Client: What surface of the target does this binder cover?

Consultant: The target is a BFD-like [2Fe-2S]-binding domain-containing protein from a Deltaproteobacteria bacterium. The 91-residue minibinder lays its first two helices across a helix near each end of the target and the cysteine-rich loops between them. Every structure and verdict here comes from computed predictions of the interface, not from measurements of binding.

Client: The target sequence is: MDELEQKARERAVIENLKPACLCNKIRKGTVLKAIQAGAKTFEQVGKRTGVGTGPCGGRRCGSLVRGMLGEPVVTCGDCGWPILSASSPQVCPRCEYARQES

The starting binder is: SRELIRLASFMMDLMERGDNLFDRFERIKRRMSRRERRKLRRLFRRLFRATARLYKMVNKEGPSEEEMRRIRELQREISRILDEIERELNS

The predicted pose of the binder on its target:
């Protein structure tokens, strides 16, 4: 296996390890497989993977998963986490909390 | 590289721990004093700022050895913040 192919594999592993749902420890790779198997909506992905079923109710993962399903997203100005472009917030919920003074 | 993969995996664990502690804080904060809530809010703000920086650094393509050392240092700082948050929640 050459160096270019090895680097491509490593990048794919890193991408698939990135969080999709932190509450239930669901990674992007798991979400991707559910979508490839036919899940078309956030609710269907949730039934197959557990995404959005934790205490947060999909507050943090909803935009990431909906973006993977094809909804338009932008990135959080502070950390780069995906945000649905149809909503108003310029930063993700974690970074919004971090900006609060009191 | 394999080291970056390990750092990304550890980042996931740290972010998961932080979110679980935050959800716990949100459930019990009404039973805490104003002083305790204020201290924890400051700690979570520090935590989320540090994890935002970590997420950006790990997602950078081709980090240098110096950047890798900074990632490890930031992960240790986040771990210390998480430990302090947990102590406050358990007290």
């Amino acid at each position: 296996m050459d160096e270019l192919e090895q680097k491509a594999r490593e990048r794919a592993v890193i991408e698939n390890l990135k969080p999709a749902c932190l509450c239930n420890k669901i990674r992007k790779g798991t979400v991707l497989k559910a979508i490839q198997a036919g899940a078309k909506t956030f609710e269907q992905v949730g039934k197959r993977t557990g995404v959005g079923t934790g205490p947060c109710g999909g507050r943090r993962c909803g935009s990431l998963v909906r973006g993977m399903l094809g909804e338009p997203v932008v990135t959080c100005g502070d950390c780069g986490w995906p945000i649905l472009s149809a909503s108003s917030p310029q930063v993700c919920p974690r970074c919004e909390y971090a900006r609060q003074e009191s | 590289s394999r080291e970056l993969i390990r750092l990304a995996s550890f980042m996931m664990d740290l972010m998961e721990r932080g979110d679980n502690l935050f959800d716990r804080f949100e459930r019990i904060k009404r039973r805490m004093s104003r002083r305790e809530r204020r201290k924890l809010r400051r700690l979570f703000r520090r935590l989320f700022r540090a994890t935002a920086r970590l997420y950006k650094m790990v997602n950078k393509e081709g980090p240098s050895e110096e950047e890798m050392r900074r990632i490890r240092e930031l992960q240790r700082e986040i771990s210390r913040i998480l430990d302090e948050i947990e102590r406050e929640l358990n007290s």

What does R49->I do in binder helix 2?

Consultant: R49 hydrogen bonds to the backbone of target A98. With isoleucine, computed binding goes down, so the start remains our reference, the best design so far. No reliable pose emerges, but isoleucine's side chain cannot supply that bond.

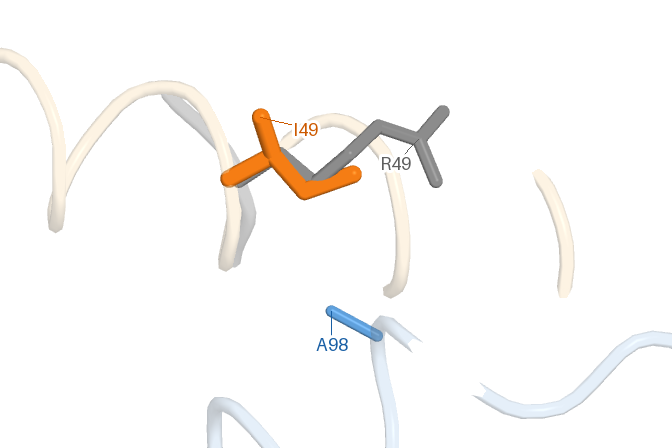
R49->I overlaid on the reference pose near target A98, with the old side chain gray, the new one orange and target residues blue. Dashes in these pictures mark polar contacts in a single prediction; the discussion ignores those that don't recur across predictions.

Client: And D19->S, in helix 1?

Consultant: D19 rests against target L22 and R60 and forms salt bridges with R60 and R94. The variant is expected to be a much weaker binder. Its placement is uncertain; serine probably lacks both the charge and the reach for this site.

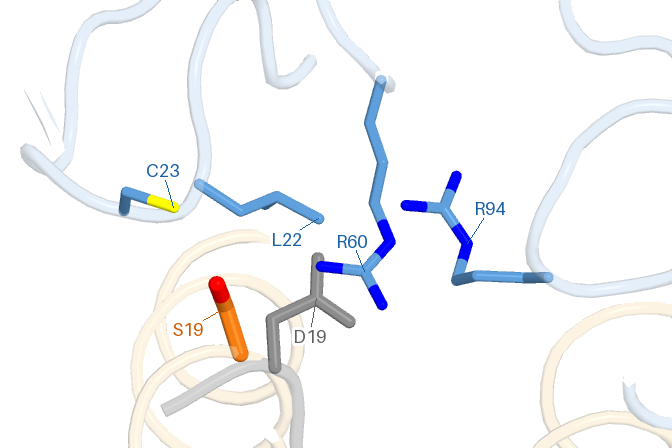
D19->S overlaid on the reference pose, with target L22, C23, R60 and R94.

Client: What about M15->Q, R49->Q and K56->L together?

Consultant: M15 in helix 1 touches target P19 and L22; in helix 2, R49 bonds to target A98 and K56 meets target C79. The combination underperforms badly in silico. With no dependable pose, the blame cannot be divided.

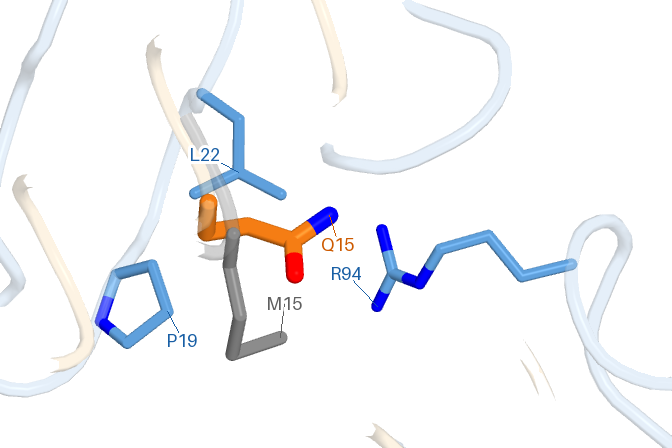
M15->Q overlaid on the reference pose, with target P19, L22 and R94.

Client: How does E16->S fare?

Consultant: E16, in helix 1, lies against target L22 and forms a salt bridge with K25. Computed binding goes up, and this variant becomes the reference. Serine still touches both and hydrogen bonds to the L22 backbone, although binder D23 loses its salt bridge to target R59. A short polar side chain may fit this loop more comfortably.

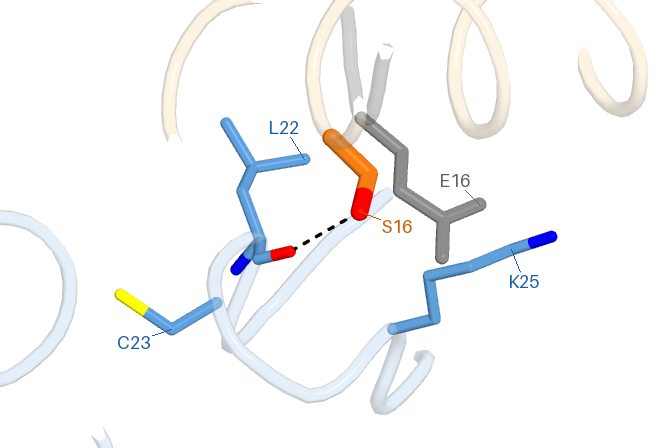
E16->S with target L22, C23 and K25.

Client: Suppose we combine L4->F, Y55->I and K56->R?

Consultant: L4 in helix 1 contacts target I14. In helix 2, Y55 covers target C79, G80 and W81, while K56 grazes target D78 and C79. The set is predicted to be very damaging. The complex cannot be modelled confidently, so contacts offer no explanation.

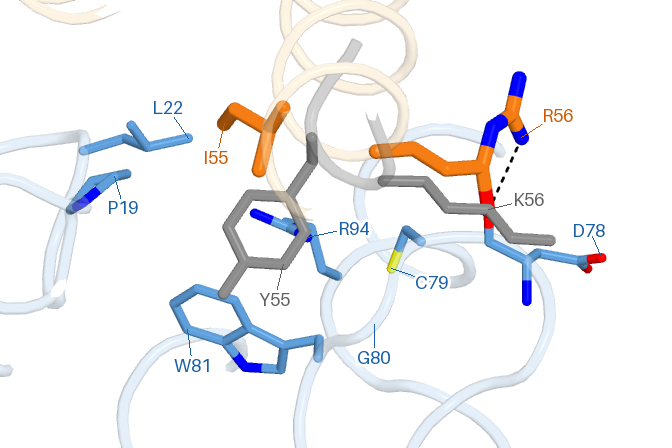
Y55->I and K56->R with target P19, D78, C79, G80 and W81.

Client: What happens with S9->E?

Consultant: S9, in helix 1, hydrogen bonds to target R27. The edit is predicted to be tolerated, with no clear gain, and is not kept. Glutamate only brushes target L17 and R27, and binder S1 loses its backbone bond to target E10. A nearby opposite charge does not guarantee a salt bridge.

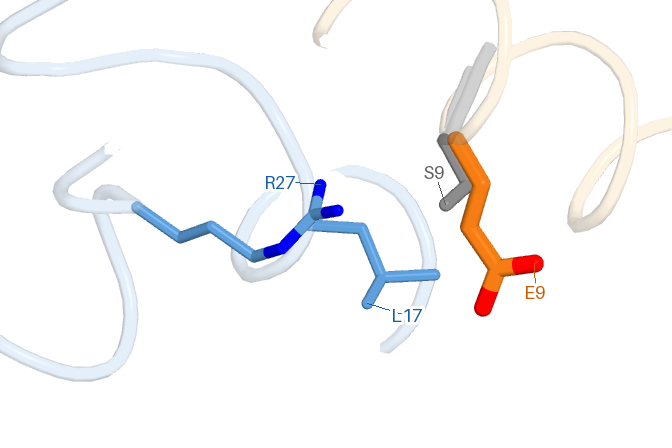
S9->E with target L17 and R27.

Client: And M12->F, T51->E and V58->M?

Consultant: M12 in helix 1 sits on target P19, K25, I26 and R27; T51 and V58 in helix 2 make no lasting contact. This variant outperforms in silico and becomes the reference. F12 covers the same patch, E51 forms a salt bridge with target R94, and the M58 backbone bonds to target K18. Binder A8 now meets target L17, and binder M15 and Y55 meet target P19, though binder D13 and S16 each give up a contact. The fit may be snugger, but no single edit can take the credit.

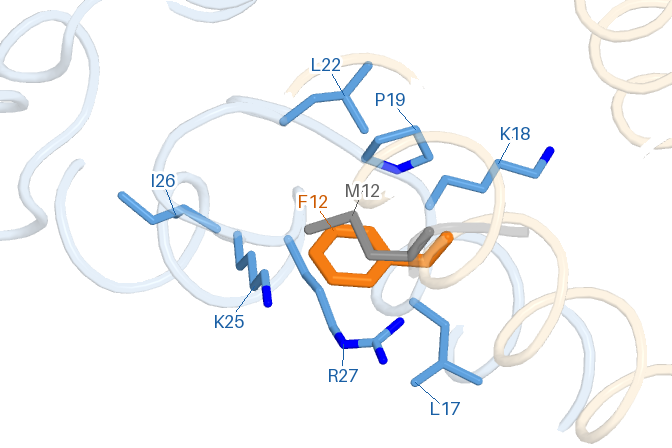
M12->F with target P19, K25, I26 and R27.

Client: What does Y55->N do?

Consultant: Y55 now spans target P19, C79, G80 and W81. Computed binding goes down. Asparagine bonds to the C79 backbone, and binder K56 picks up target G77 and D78, but these apparently replace only part of what the broad ring provides.

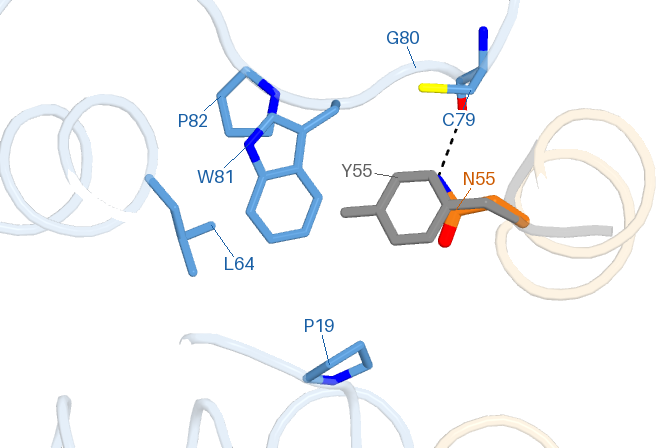
Y55->N with target P19, C79, G80 and W81.

Client: And Y55->I by itself?

Consultant: Replacing that same ring with isoleucine is expected to give a much weaker binder. I55 touches only target C79. Hydrophobicity alone seems insufficient, since isoleucine offers neither tyrosine's coverage nor asparagine's hydrogen bond.

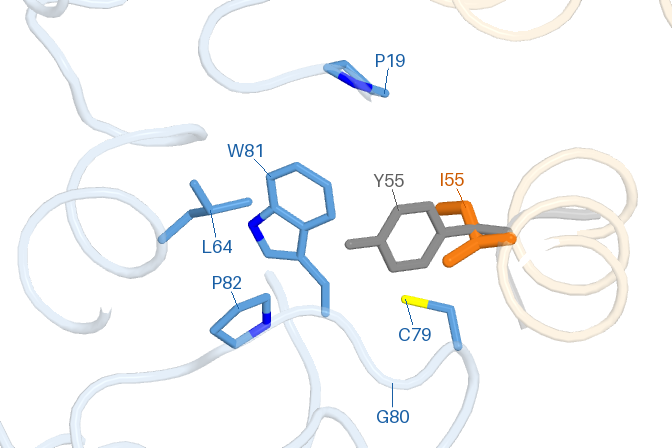
Y55->I with target P19, C79, G80 and W81.

Client: How about F12->M, F22->M and M58->W?

Consultant: F12 covers target P19 and K25 through R27, F22 in helix 1 meets target Y97, and the M58 backbone bonds to target K18. The variant underperforms in silico. M12 loses target I26, M22 keeps Y97, and W58 reaches target I14, L17 and K18. Binder S1 and I5 lose contacts with the target's first helix, so tryptophan may be displacing them, though its effect is not isolated.

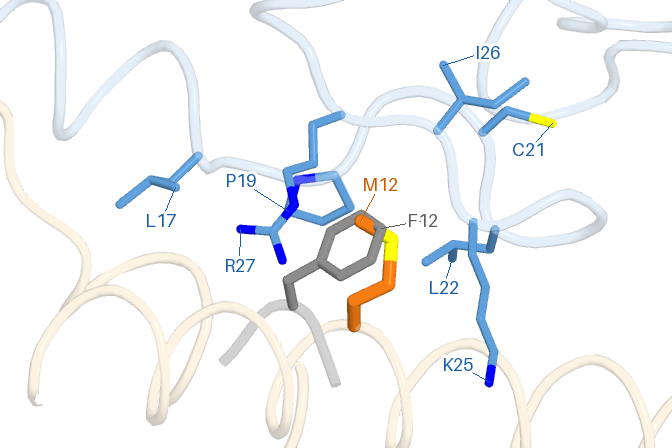
F12->M with target P19, K25, I26 and R27.

Client: What of F48->P, Y55->A and I85->L?

Consultant: F48 in helix 2 leans on target R94 and Y97, Y55 spans target P19 and C79 through W81, and I85 in helix 3 has no stable contact. Computed binding goes down sharply, and no trustworthy pose results. Removing two interface rings and placing proline within a helix are all plausible causes.

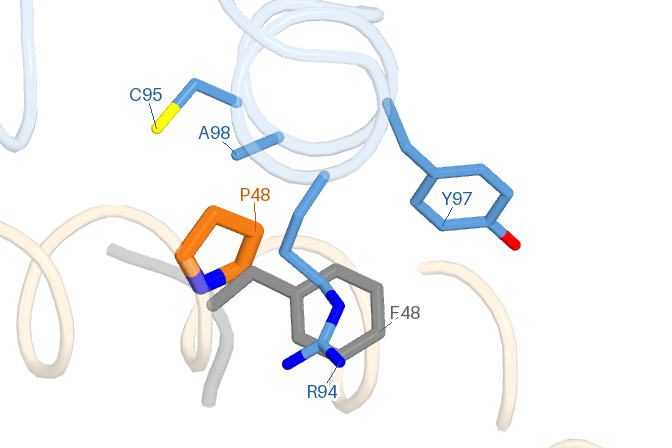
F48->P overlaid on the reference pose, with target R94, C95, Y97 and A98.

Client: What does D23->Y do in helix 1?

Consultant: D23 only skims target C23 and P55. The edit is predicted to be highly advantageous, making this the new reference. Tyrosine settles against target C23, P55 and C56 and hydrogen bonds to R94. Binder D19 also gains packing and a backbone bond with target C23, while Y55 lets go of target G80. The ring probably fills space that aspartate leaves empty.

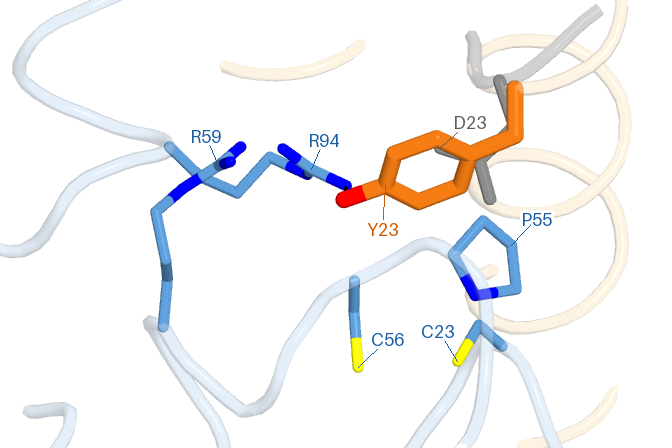
D23->Y with target C23, P55, C56 and R94.

Client: And R45->H, in helix 2?

Consultant: R45 lies along target Y97 and A98 and bonds to the Q100 backbone. Computed binding is essentially unchanged, and the reference keeps arginine. Histidine retains Y97 and A98 and adds target E101, suggesting that the lost bond is replaceable.

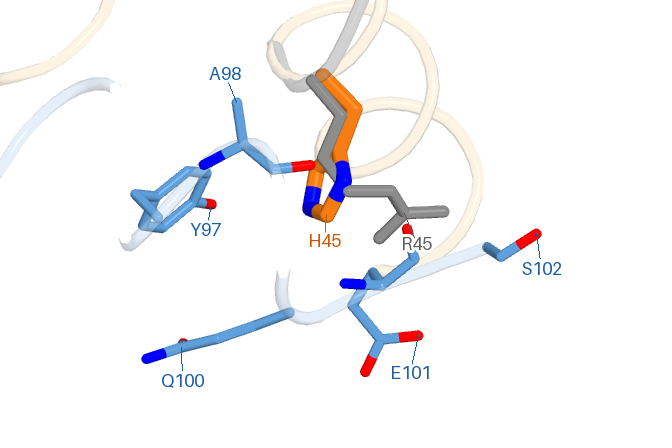
R45->H with target Y97, A98, Q100 and E101.

Client: How do S16->R, Y23->D and K56->R fare together?

Consultant: S16 touches target K25, Y23 engages target C23, P55, C56 and R94, and K56 meets target C79. The variant underperforms by a wide margin in silico. R16 and R56 bond to the target backbone, but R16 sits near the like-charged K25, and D23 holds no steady contact. Losing the tyrosine probably matters, given its effect alone, and repulsion may add to the cost.

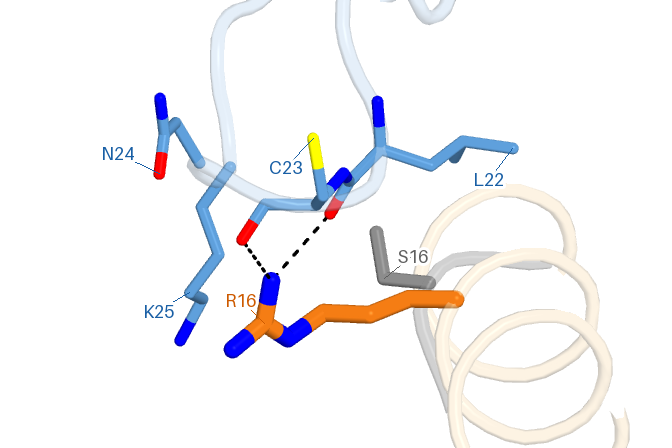
S16->R with target L22, C23, N24 and K25.

Client: What about F12->Q?

Consultant: In this reference, F12 covers target P19, L22, K25, I26 and R27. Glutamine is predicted to be severely damaging. It hydrogen bonds to R27 and the K25 backbone but loses L22 and I26, and binder A8, M15 and D19 lose contacts too. New polar bonds apparently cannot substitute for broad nonpolar packing here.

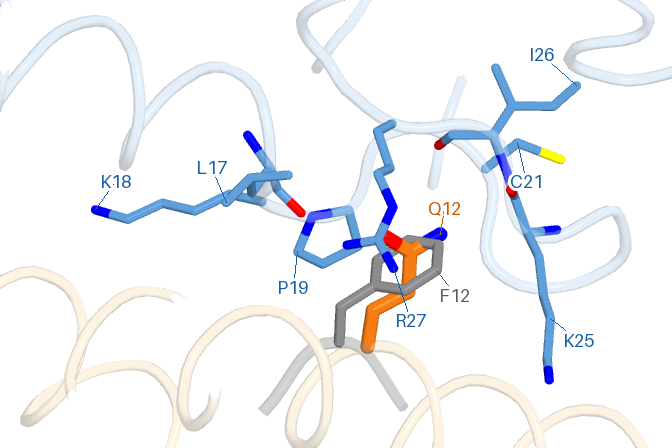
F12->Q with target P19, K25, I26 and R27.

Client: And F12->M with Y55->I and K56->R?

Consultant: F12 occupies that same patch, Y55 touches target P19, C79 and W81, and K56 also meets C79. This is expected to be a far weaker binder. M12 loses target L22 and I55 keeps only C79, while R56 adds a bond to the target D78 backbone. Y55->I is a likely contributor, considering its result alone.

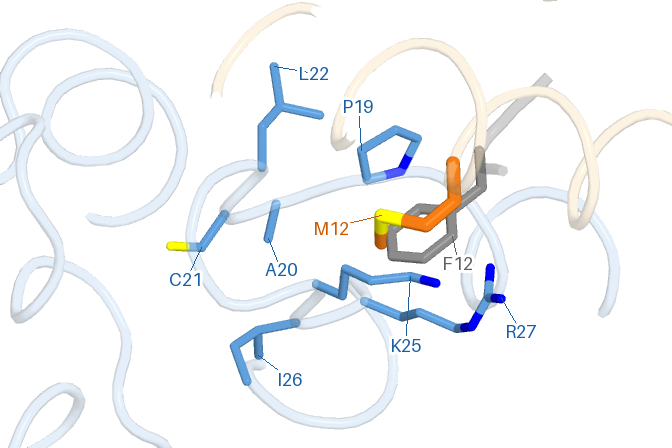
F12->M with target P19, L22, K25, I26 and R27.

Client: What happens with F48->D?

Consultant: F48 rests on target R94 and Y97. Computed binding goes down steeply. Aspartate scarcely reaches R94 and leaves Y97, and binder D19 loses its salt bridge to R94. Despite the arginine's charge, this spot seems to need a large nonpolar face.

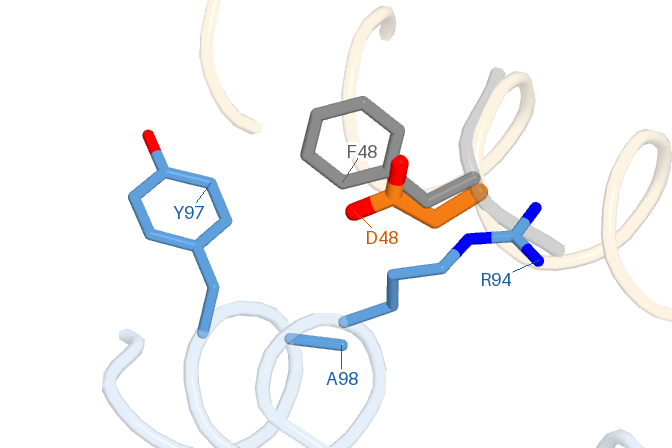
F48->D with target R94, Y97 and A98.

Client: And D19->I?

Consultant: D19 touches target L22 and C23, bonds to the C23 backbone and pairs with R94. The variant underperforms in silico. Isoleucine fits against target L22, C23 and R60 but makes neither polar interaction. Its packing may explain why the drop is milder than with serine, although the references differ.

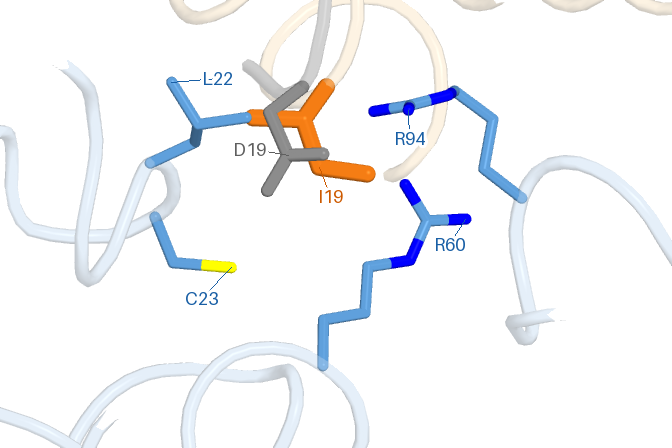
D19->I with target L22, C23, R60 and R94.

Client: Which design comes out best overall?

Consultant: The one carrying M12->F, E16->S, D23->Y, T51->E and V58->M. Its interface is confidently modelled, and it is expected to be a much stronger binder than the start.

Its sequence is: SRELIRLASFMFDLMSRGDNLFYRFERIKRRMSRRERRKLRRLFRRLFRAEARLYKMMNKEGPSEEEMRRIRELQREISRILDEIERELNS

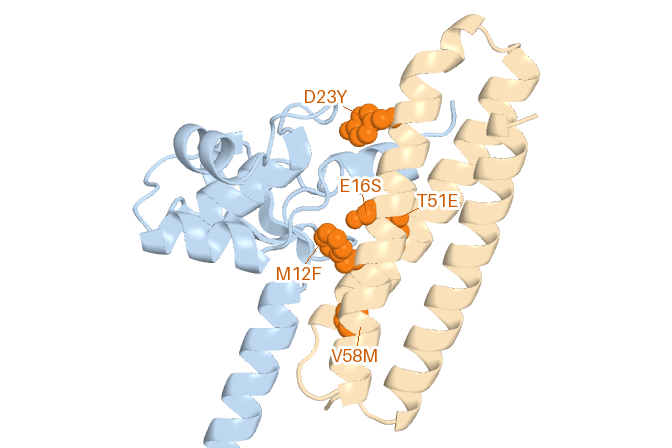
The final complex, with the target pale blue, the binder pale orange and side chains that differ from the start as orange spheres.

Client: So what does this target want from a binder?

Consultant: The predictions favor aromatic side chains at four binder positions: F12 on the target loop from P19 to R27, Y23 against target C23, P55 and C56, F48 on target R94 and Y97, and Y55 across target P19, C79 and W81. They also favor aspartate at binder position 19, bonding to target R94 and the C23 backbone, and a small serine at 16 beside target K25. Binder R49 is preferred over isoleucine, whereas positions 9 and 45 tolerate the edits tried. Binder E51 and M58 have no steady contacts in the final model, so their value is uncertain.

The predictions argue against trading those rings for smaller or polar side chains, even ones that add hydrogen bonds, against removing the charge at 19, and against adding an acid merely because a target arginine lies nearby.